The starting design was a nanobody against a PilZ domain-containing protein from an unclassified Synechococcus.

Target: MANRSEKKGFSPRKEPRFSVPAFSVQIAAILEIDGQQYKARLWDVSLSGCCIAIPDKEGSPVPGDHGQVLIRNPSPGDPLVSNATVMWMDHVGSAYFVGCKYDKPIELKGTFLSVYEQKR

Starting nanobody: QVQLVETGGGLVQAGGSLRLSCVASGGNFIILVMGWFRQAPGKERDFVAGIESESGYTYYQDSVKGRFTISRDNAKNTVYLQMNSLKPEDTAVYYCKAVVRRRRPRGNAYEVWGRGTLVTVSS

Structure prediction before any mutation:
Amino acid sequence: MANRSEKKGFSPRKEPRFSVPAFSVQIAAILEIDGQQYKARLWDVSLSGCCIAIPDKEGSPVPGDHGQVLIRNPSPGDPLVSNATVMWMDHVGSAYFVGCKYDKPIELKGTFLSVYEQKR
Amino acid sequence: QVQLVETGGGLVQAGGSLRLSCVASGGNFIILVMGWFRQAPGKERDFVAGIESESGYTYYQDSVKGRFTISRDNAKNTVYLQMNSLKPEDTAVYYCKAVVRRRRPRGNAYEVWGRGTLVTVSS
Repeated sequence: MANRSEKKGFSPRKEPRFSVPAFSVQIAAILEIDGQQYKARLWDVSLSGCCIAIPDKEGSPVPGDHGQVLIRNPSPGDPLVSNATVMWMDHVGSAYFVGCKYDKPIELKGTFLSVYEQKR
Repeated sequence: QVQLVETGGGLVQAGGSLRLSCVASGGNFIILVMGWFRQAPGKERDFVAGIESESGYTYYQDSVKGRFTISRDNAKNTVYLQMNSLKPEDTAVYYCKAVVRRRRPRGNAYEVWGRGTLVTVSS
């Protein structure tokens, strides 16, 4: 399993980030802004936000956009939905990497995302 | 203010079927996801099934997969749970949950819960 996050600076740097291993598990995410949906994959997640990777063909939101991020549960269970603001976007390769800040911090413990918690 | 009303609960023999409905009303909202949870006496509320409004993507708890089918009618803001091959273990109060947001002006998403409908499966 590849443990190397390609991630640098996609999330606010005030809290730890929990990397999702891109090669062994793909967690689907959808960002909805004013009726427009962007199908994406979850790249990393923290208590205050997430980074999602949106394929070029979906287009990209812009910083300042506000909407909802839905993170699909790959196990039997409810998805996670949070209100979020797009903080930044970076076009790398064939994807837009988009940093989102939640309106309210999400407690990751007790969710399906807790298994990706990494301590440094 | 959005309200969820469940219908379709009742008493049924094991092996039987029931169809639950949940209607969201209140105007000026968009549903992001709707679903069903259930609570048996002495137990915590457990997820049963869910559906994304726009995509139609569905979620099921393993214990109901193959027996229950969730569907939606977006024009009526309604979600349905077809429950087949019911077992006594399915006895519970079934709650509808929706994640919604205001349509205009755009608002933040929030959860709404219904009051529940009792399903009793006799052996």

Residues are numbered sequentially along each chain, not by an antibody scheme. The nanobody's CDR3 lay across target strand residues E32, Q68, V81 and N83, reaching the loop at D34. CDR2 gathered around target R72, CDR1 touched target Q68, and framework residues met the target's P76–D78 loop. All structures and binding effects described here were computed, not measured.

## Round 1

The substitutions were E52->T + Y59->I, in CDR2. E52 had rested on target L70 and formed a salt bridge with R72, while Y59 lay against target R72 and P79. The variant was expected to be a much weaker binder than the start. It had no reliable pose, perhaps because both a charge partner and a flat ring were withdrawn from the target arginine.

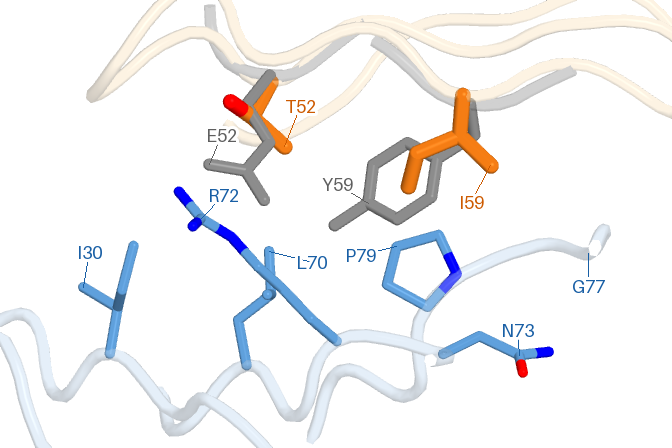
E52->T + Y59->I on the starting pose near target L70, R72 and P79, with old side chains gray, new ones orange and target residues blue. In every panel, a dashed line is a polar contact in that particular model; the description keeps to bonds found in a majority of the models.

## Round 2

L32->M changed a CDR1 leucine that leaned on target Q68. A weaker binder was expected, and the model could not place it with confidence. Methionine is also hydrophobic, but its flexible, unbranched chain may have filled the space less well.

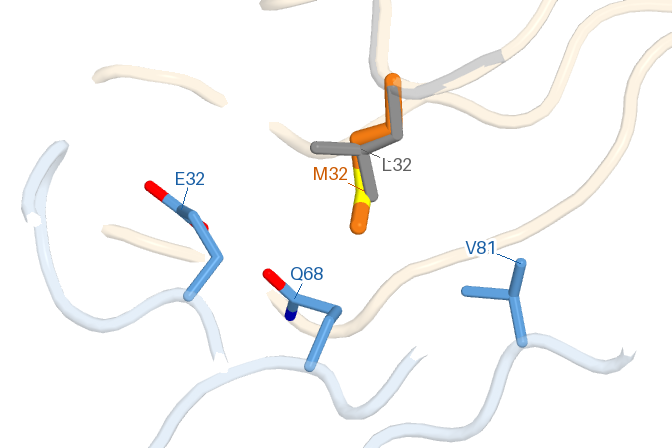
L32->M on the starting pose, with target E32, Q68 and V81.

## Round 3

In CDR2, E54->L + S55->D replaced a glutamate resting on target Q37 and a serine that grazed target R72. This design was expected to bind much more weakly. No dependable pose emerged, so a possible attraction between the aspartate and R72 could not be assessed, nor either substitution blamed.

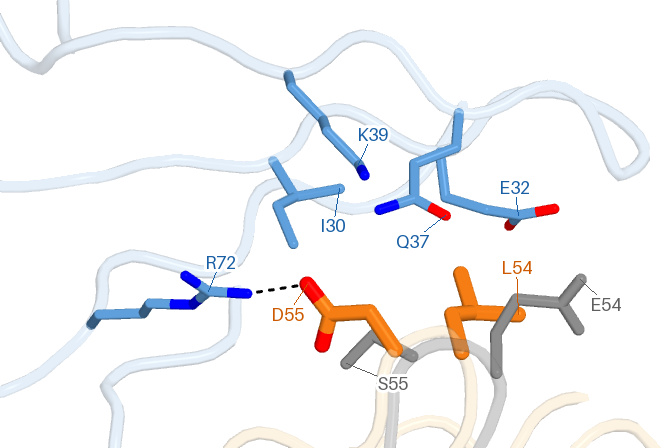
E54->L + S55->D near target I30, Q37 and R72.

## Round 4

Y59->A + R106->K + G107->S spanned CDR2 and CDR3. Y59 had covered target R72 and P79, and G107 brushed target Q68. R106 had salt bridges to target E32 and D34, and hydrogen bonds to Q68 and the backbone of E32 and H66. The result was expected to be a far weaker binder. Its placement was uncertain. Alanine removes the ring and lysine offers fewer hydrogen bonds than arginine, and either could have mattered.

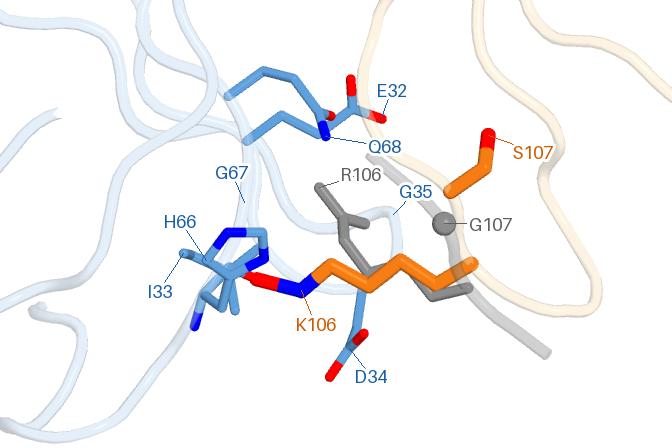
R106->K + G107->S beside target E32, D34, H66 and Q68.

## Round 5

R104->G removed a CDR3 side chain with no lasting target contact. The variant was expected to be a stronger binder and became the current lead. G104 only skimmed target D34, but binder G107 gained a backbone hydrogen bond to target Q68, while R106 gave up its salt bridges to target E32 and D34. Glycine's backbone freedom probably let the loop settle differently.

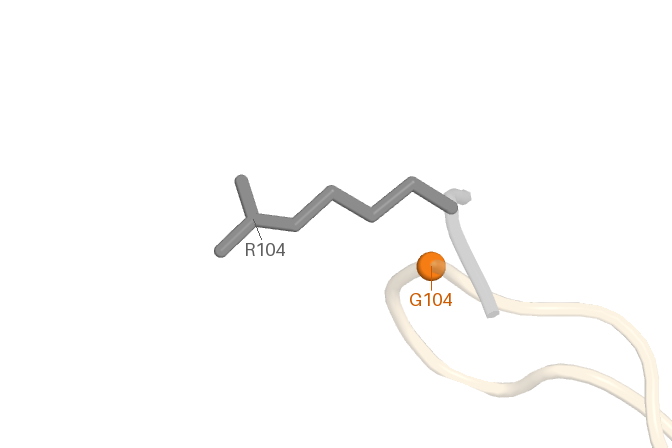
R104->G, with no target residue near enough to draw.

## Round 6

K97->R + G107->A altered the CDR3 residues that made a salt bridge to target D78 and a backbone hydrogen bond to target Q68, respectively. Again a stronger binder was expected, and both substitutions were carried forward. Both interactions persisted, so the contacts did not explain the gain. Arginine may pair better with the carboxylate, or alanine may steady the loop.

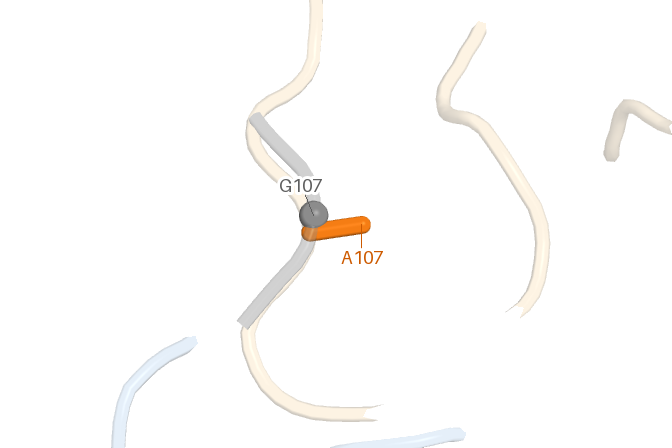
G107->A, with no target residue within drawing range.

## Round 7

Next came Y59->L + N108->L. Y59 sat against target R72 and P79, and N108, in CDR3, hydrogen-bonded to target H66 and rested on N83. Compared with the current lead, this was expected to be a much weaker binder. It found no convincing pose. The leucines offered neither a flat ring nor side-chain hydrogen bonds, and either loss might have been responsible.

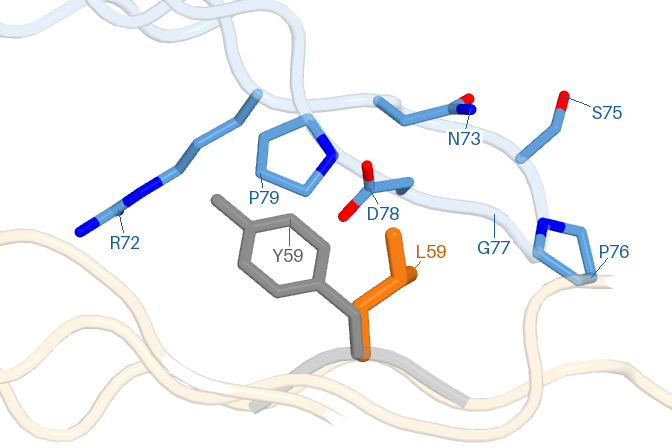
Y59->L on the lead's pose, near target R72, G77 and P79.

## Round 8

L32->K + E54->I + Y59->E replaced the binder's contacts with target Q68, Q37 and the R72/P79 pair, respectively. Binding was expected to be far weaker, and the pose was unresolved. Putting charges where a leucine and a tyrosine had packed was plausibly costly, though the effects could not be separated.

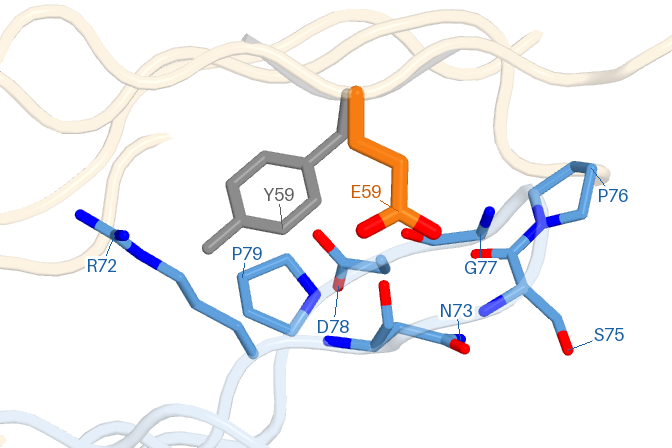
Y59->E on the lead's pose, facing target R72, D78 and P79.

## Round 9

V33->K + R101->N changed a CDR1 valine lightly touching target P79 and V81, and a CDR3 arginine paired with target E32. The pair was expected to make a much weaker binder. No trustworthy pose was obtained. A long, charged lysine may have been ill suited to that nonpolar patch, although the asparagine's share was unknown.

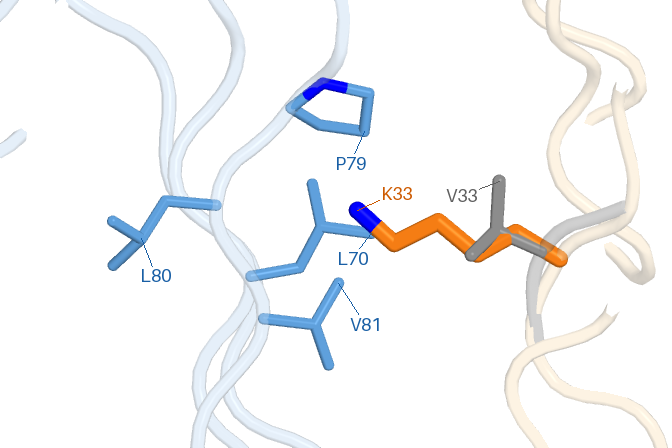
V33->K on the lead's pose, by target L70, P79 and V81.

## Round 10

Y59->H + N108->L revisited the tyrosine on target R72 and P79 and the asparagine at target H66 and N83. This variant was expected to be a weaker binder than the current lead. H59 kept the packing and hydrogen-bonded to the backbone of target G77, while L108 stayed on N83 without the bond to H66.

Round 7 differed only in having leucine at 59 and fared considerably worse, which suggested that a flat, polar ring suited this position. The remaining deficit could have come from either substitution.

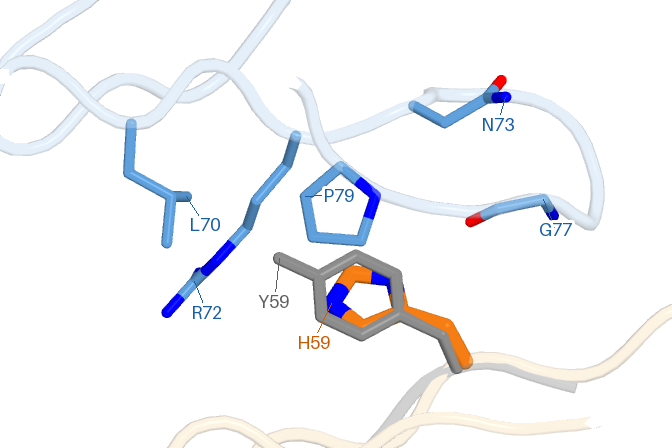
Y59->H with target R72, G77 and P79.

## Round 11

The substitutions were S53->G + V99->I + R101->V. S53, in CDR2, had no stable contact; in CDR3, V99 just reached target V81 and R101 formed the salt bridge with target E32. Together they were expected to give a stronger binder, which became the current lead.

G53 remained out of contact, I99 packed against V81, and V101 settled on target Q68. Binder L32 gained target E32, Y59 shifted from target R72 to D78, and R106 lost a backbone bond to target D34. Closer nonpolar packing may have outweighed the lost salt bridge, though no substitution was isolated.

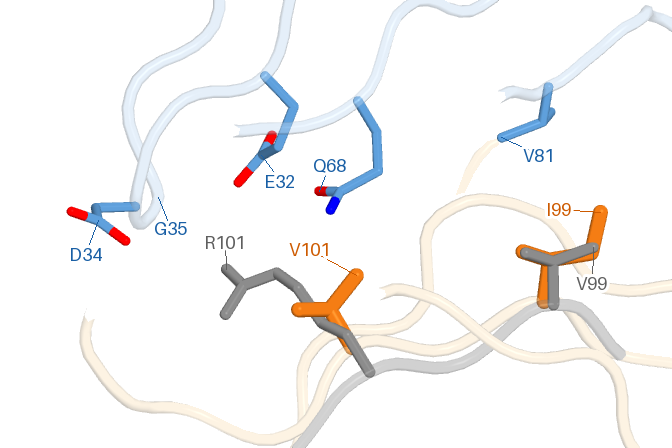
V99->I + R101->V among target E32, Q68 and V81.

## Round 12

E54->P + R102->D replaced the CDR2 glutamate on target Q37 and a CDR3 arginine without a steady partner. A stronger binder was expected, so both joined the current lead.

P54 packed on target I30 as well as Q37, while D102 made no consistent contact. Binder I30 now met target E32 and D34, and V33 met target P79; framework F47 and D62 left target D78 and P76, respectively. Leucine and isoleucine at 54 had appeared in poorer combinations, so any benefit from proline may have reflected its compact, rigid ring more than hydrophobicity. D102 may also have helped by reducing the loop's crowded positive charge.

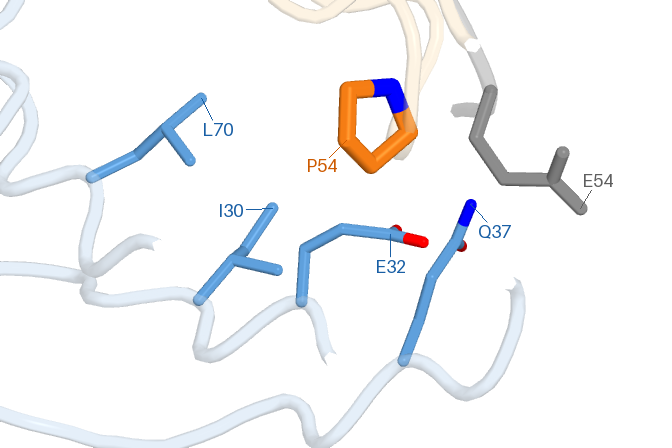
E54->P beside target I30 and Q37.

## Round 13

Y57->D exchanged a CDR2 ring lying against target R72 for an acid. The design was expected to be a weaker binder. D57 still touched R72 and even formed a salt bridge with it. The tyrosine's broad face was apparently worth more than another charge pair with an arginine already served by binder E52.

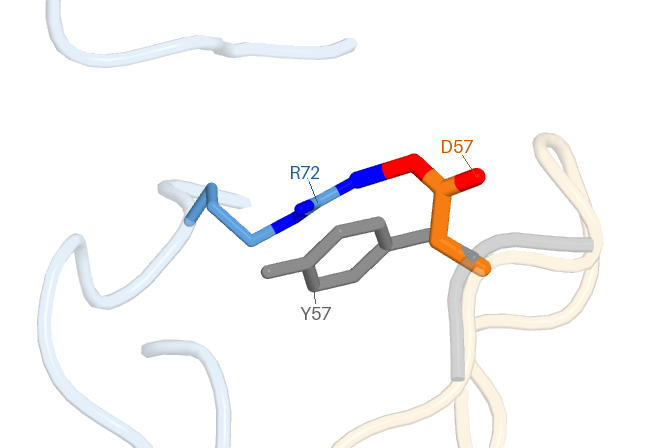
Y57->D next to target R72.

## Round 14

G104->R + A107->Y enlarged CDR3 residues whose backbones hydrogen-bonded to target D34 and Q68, respectively. Expected binding fell sharply. Y107 kept its bond and packed on D34, and binder R106 gained a backbone bond to target H66, but R104 held no steady contact. Binder R103 lost its bond to the D34 backbone, and binder I30 left target E32 and D34. The added bulk probably disturbed the fit around this loop.

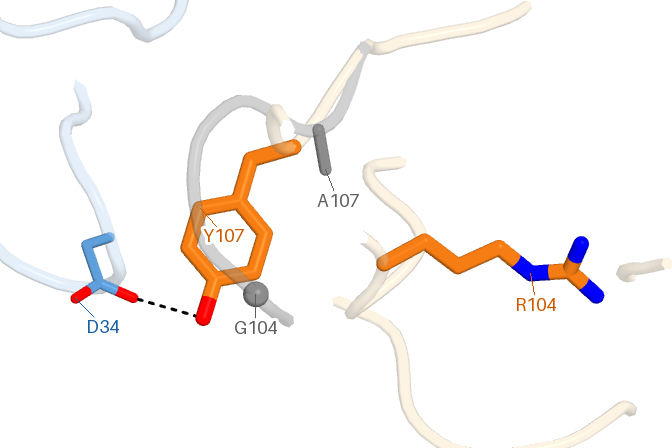
G104->R + A107->Y near target D34.

## Round 15

V101->R + G104->S + N108->D changed the CDR3 contacts with target Q68, D34 and the H66/N83 pair, respectively. The outcome was expected to be a weaker binder. R101 regained the salt bridge to target E32 and bonded to Q68, but binder I30 and L32 lost their packing on E32. S104 only grazed D34. D108 kept the asparagine's contacts while sitting close to target D103, where like charges probably repelled.

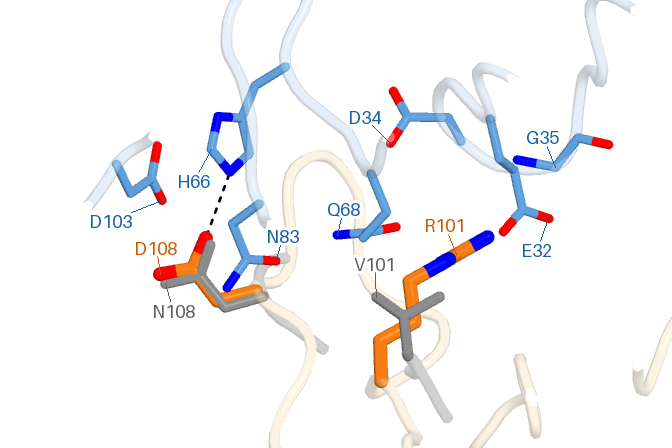
V101->R + N108->D with target E32, Q68, N83 and D103.

## Round 16

Y57->Q + Y59->K replaced both CDR2 tyrosines. Y57 lay on target R72, while Y59 now covered target G77, D78 and P79 and hydrogen-bonded to D78. A far weaker binder was expected, with no credible pose. Flexible polar chains presumably could not supply the rings' packing surfaces.

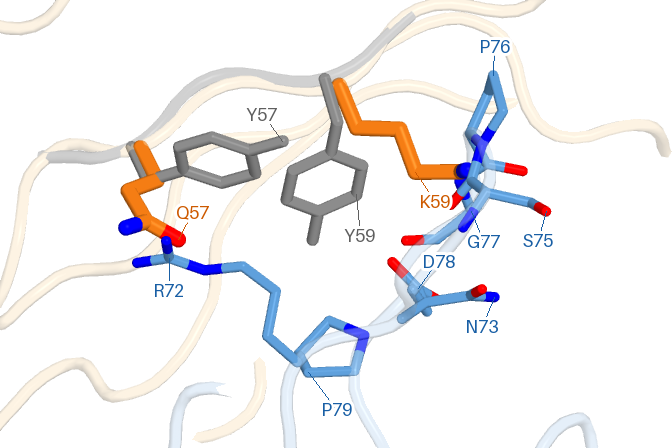
Y57->Q + Y59->K on the lead's pose, by target R72, D78 and P79.

## Round 17

Y57->N + G104->Q altered the ring on target R72 and the glycine bonded to target D34. This combination was expected to be a much weaker binder. Each new residue made only glancing contact with its partner. Binder I30 lost target E32 and D34, and V33 lost target P79. That loss at I30 had accompanied every replacement of G104, suggesting that glycine allowed CDR1 to approach.

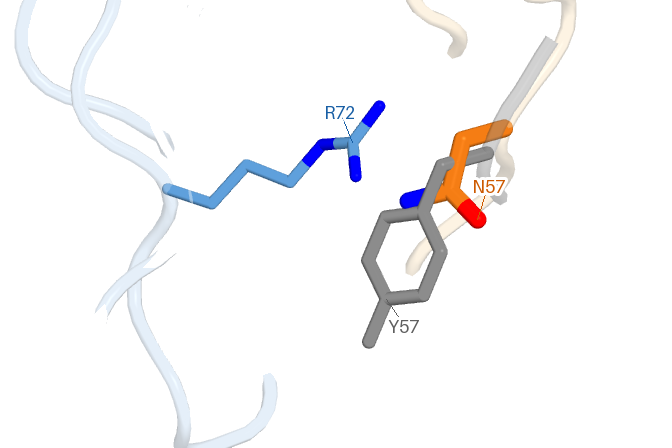
Y57->N beside target R72.

## Round 18

E52->Q + Y57->Q changed the binder's salt bridge to target R72 and its packing on the same residue. The prediction was for a far weaker binder, whose pose remained undetermined. Glutamine keeps glutamate's shape without its charge and lacks tyrosine's ring, so R72 was probably left without a good partner.

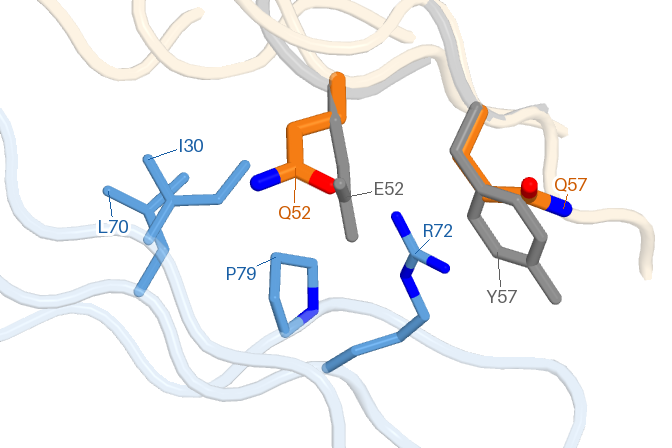
E52->Q + Y57->Q on the lead's pose, around target L70 and R72.

## The resulting design

The best design was the lead from round 12, carrying S53->G + E54->P + K97->R + V99->I + R101->V + R102->D + R104->G + G107->A. It was expected to be a much stronger binder than the start, and its interface was modelled with confidence.

Final nanobody: QVQLVETGGGLVQAGGSLRLSCVASGGNFIILVMGWFRQAPGKERDFVAGIEGPSGYTYYQDSVKGRFTISRDNAKNTVYLQMNSLKPEDTAVYYCRAIVVDRGPRANAYEVWGRGTLVTVSS

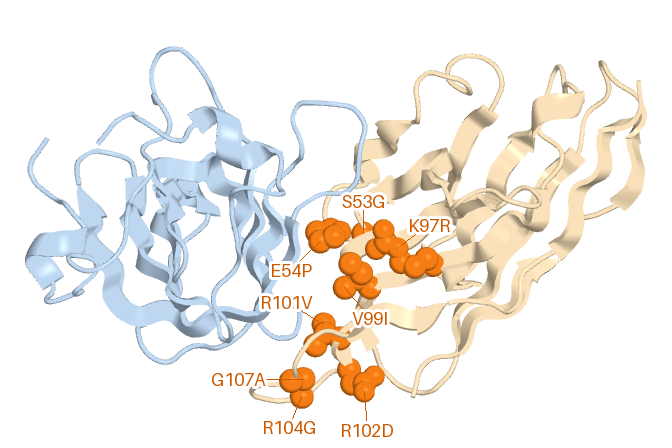
The whole final complex, with the target pale blue, the binder pale orange and side chains differing from the start as orange spheres.

## What the predictions favored

Around target R72 and the G77–P79 loop, the predictions favored an acid at binder position 52, tyrosines at 57 and 59, and a positive partner for target D78 at 97. Across the strands they favored nonpolar packing: binder P54 on target I30 and Q37, I99 on target V81, and L32 and V101 on target Q68.

CDR3 did best with glycine at 104, bonding through its backbone to target D34 alongside binder R103. Small residues at 107 and 109 made backbone bonds to target Q68 and N83, while neutral N108 and R106 lay against target H66.

The predictions disfavored losing either CDR2 tyrosine and replacing leucine at 32. On evidence from combined substitutions, they also disfavored bulk at 104 or 107, lysine at 33 and an acid near target D103. An added salt bridge did not ensure stronger predicted binding when it came at the expense of packing.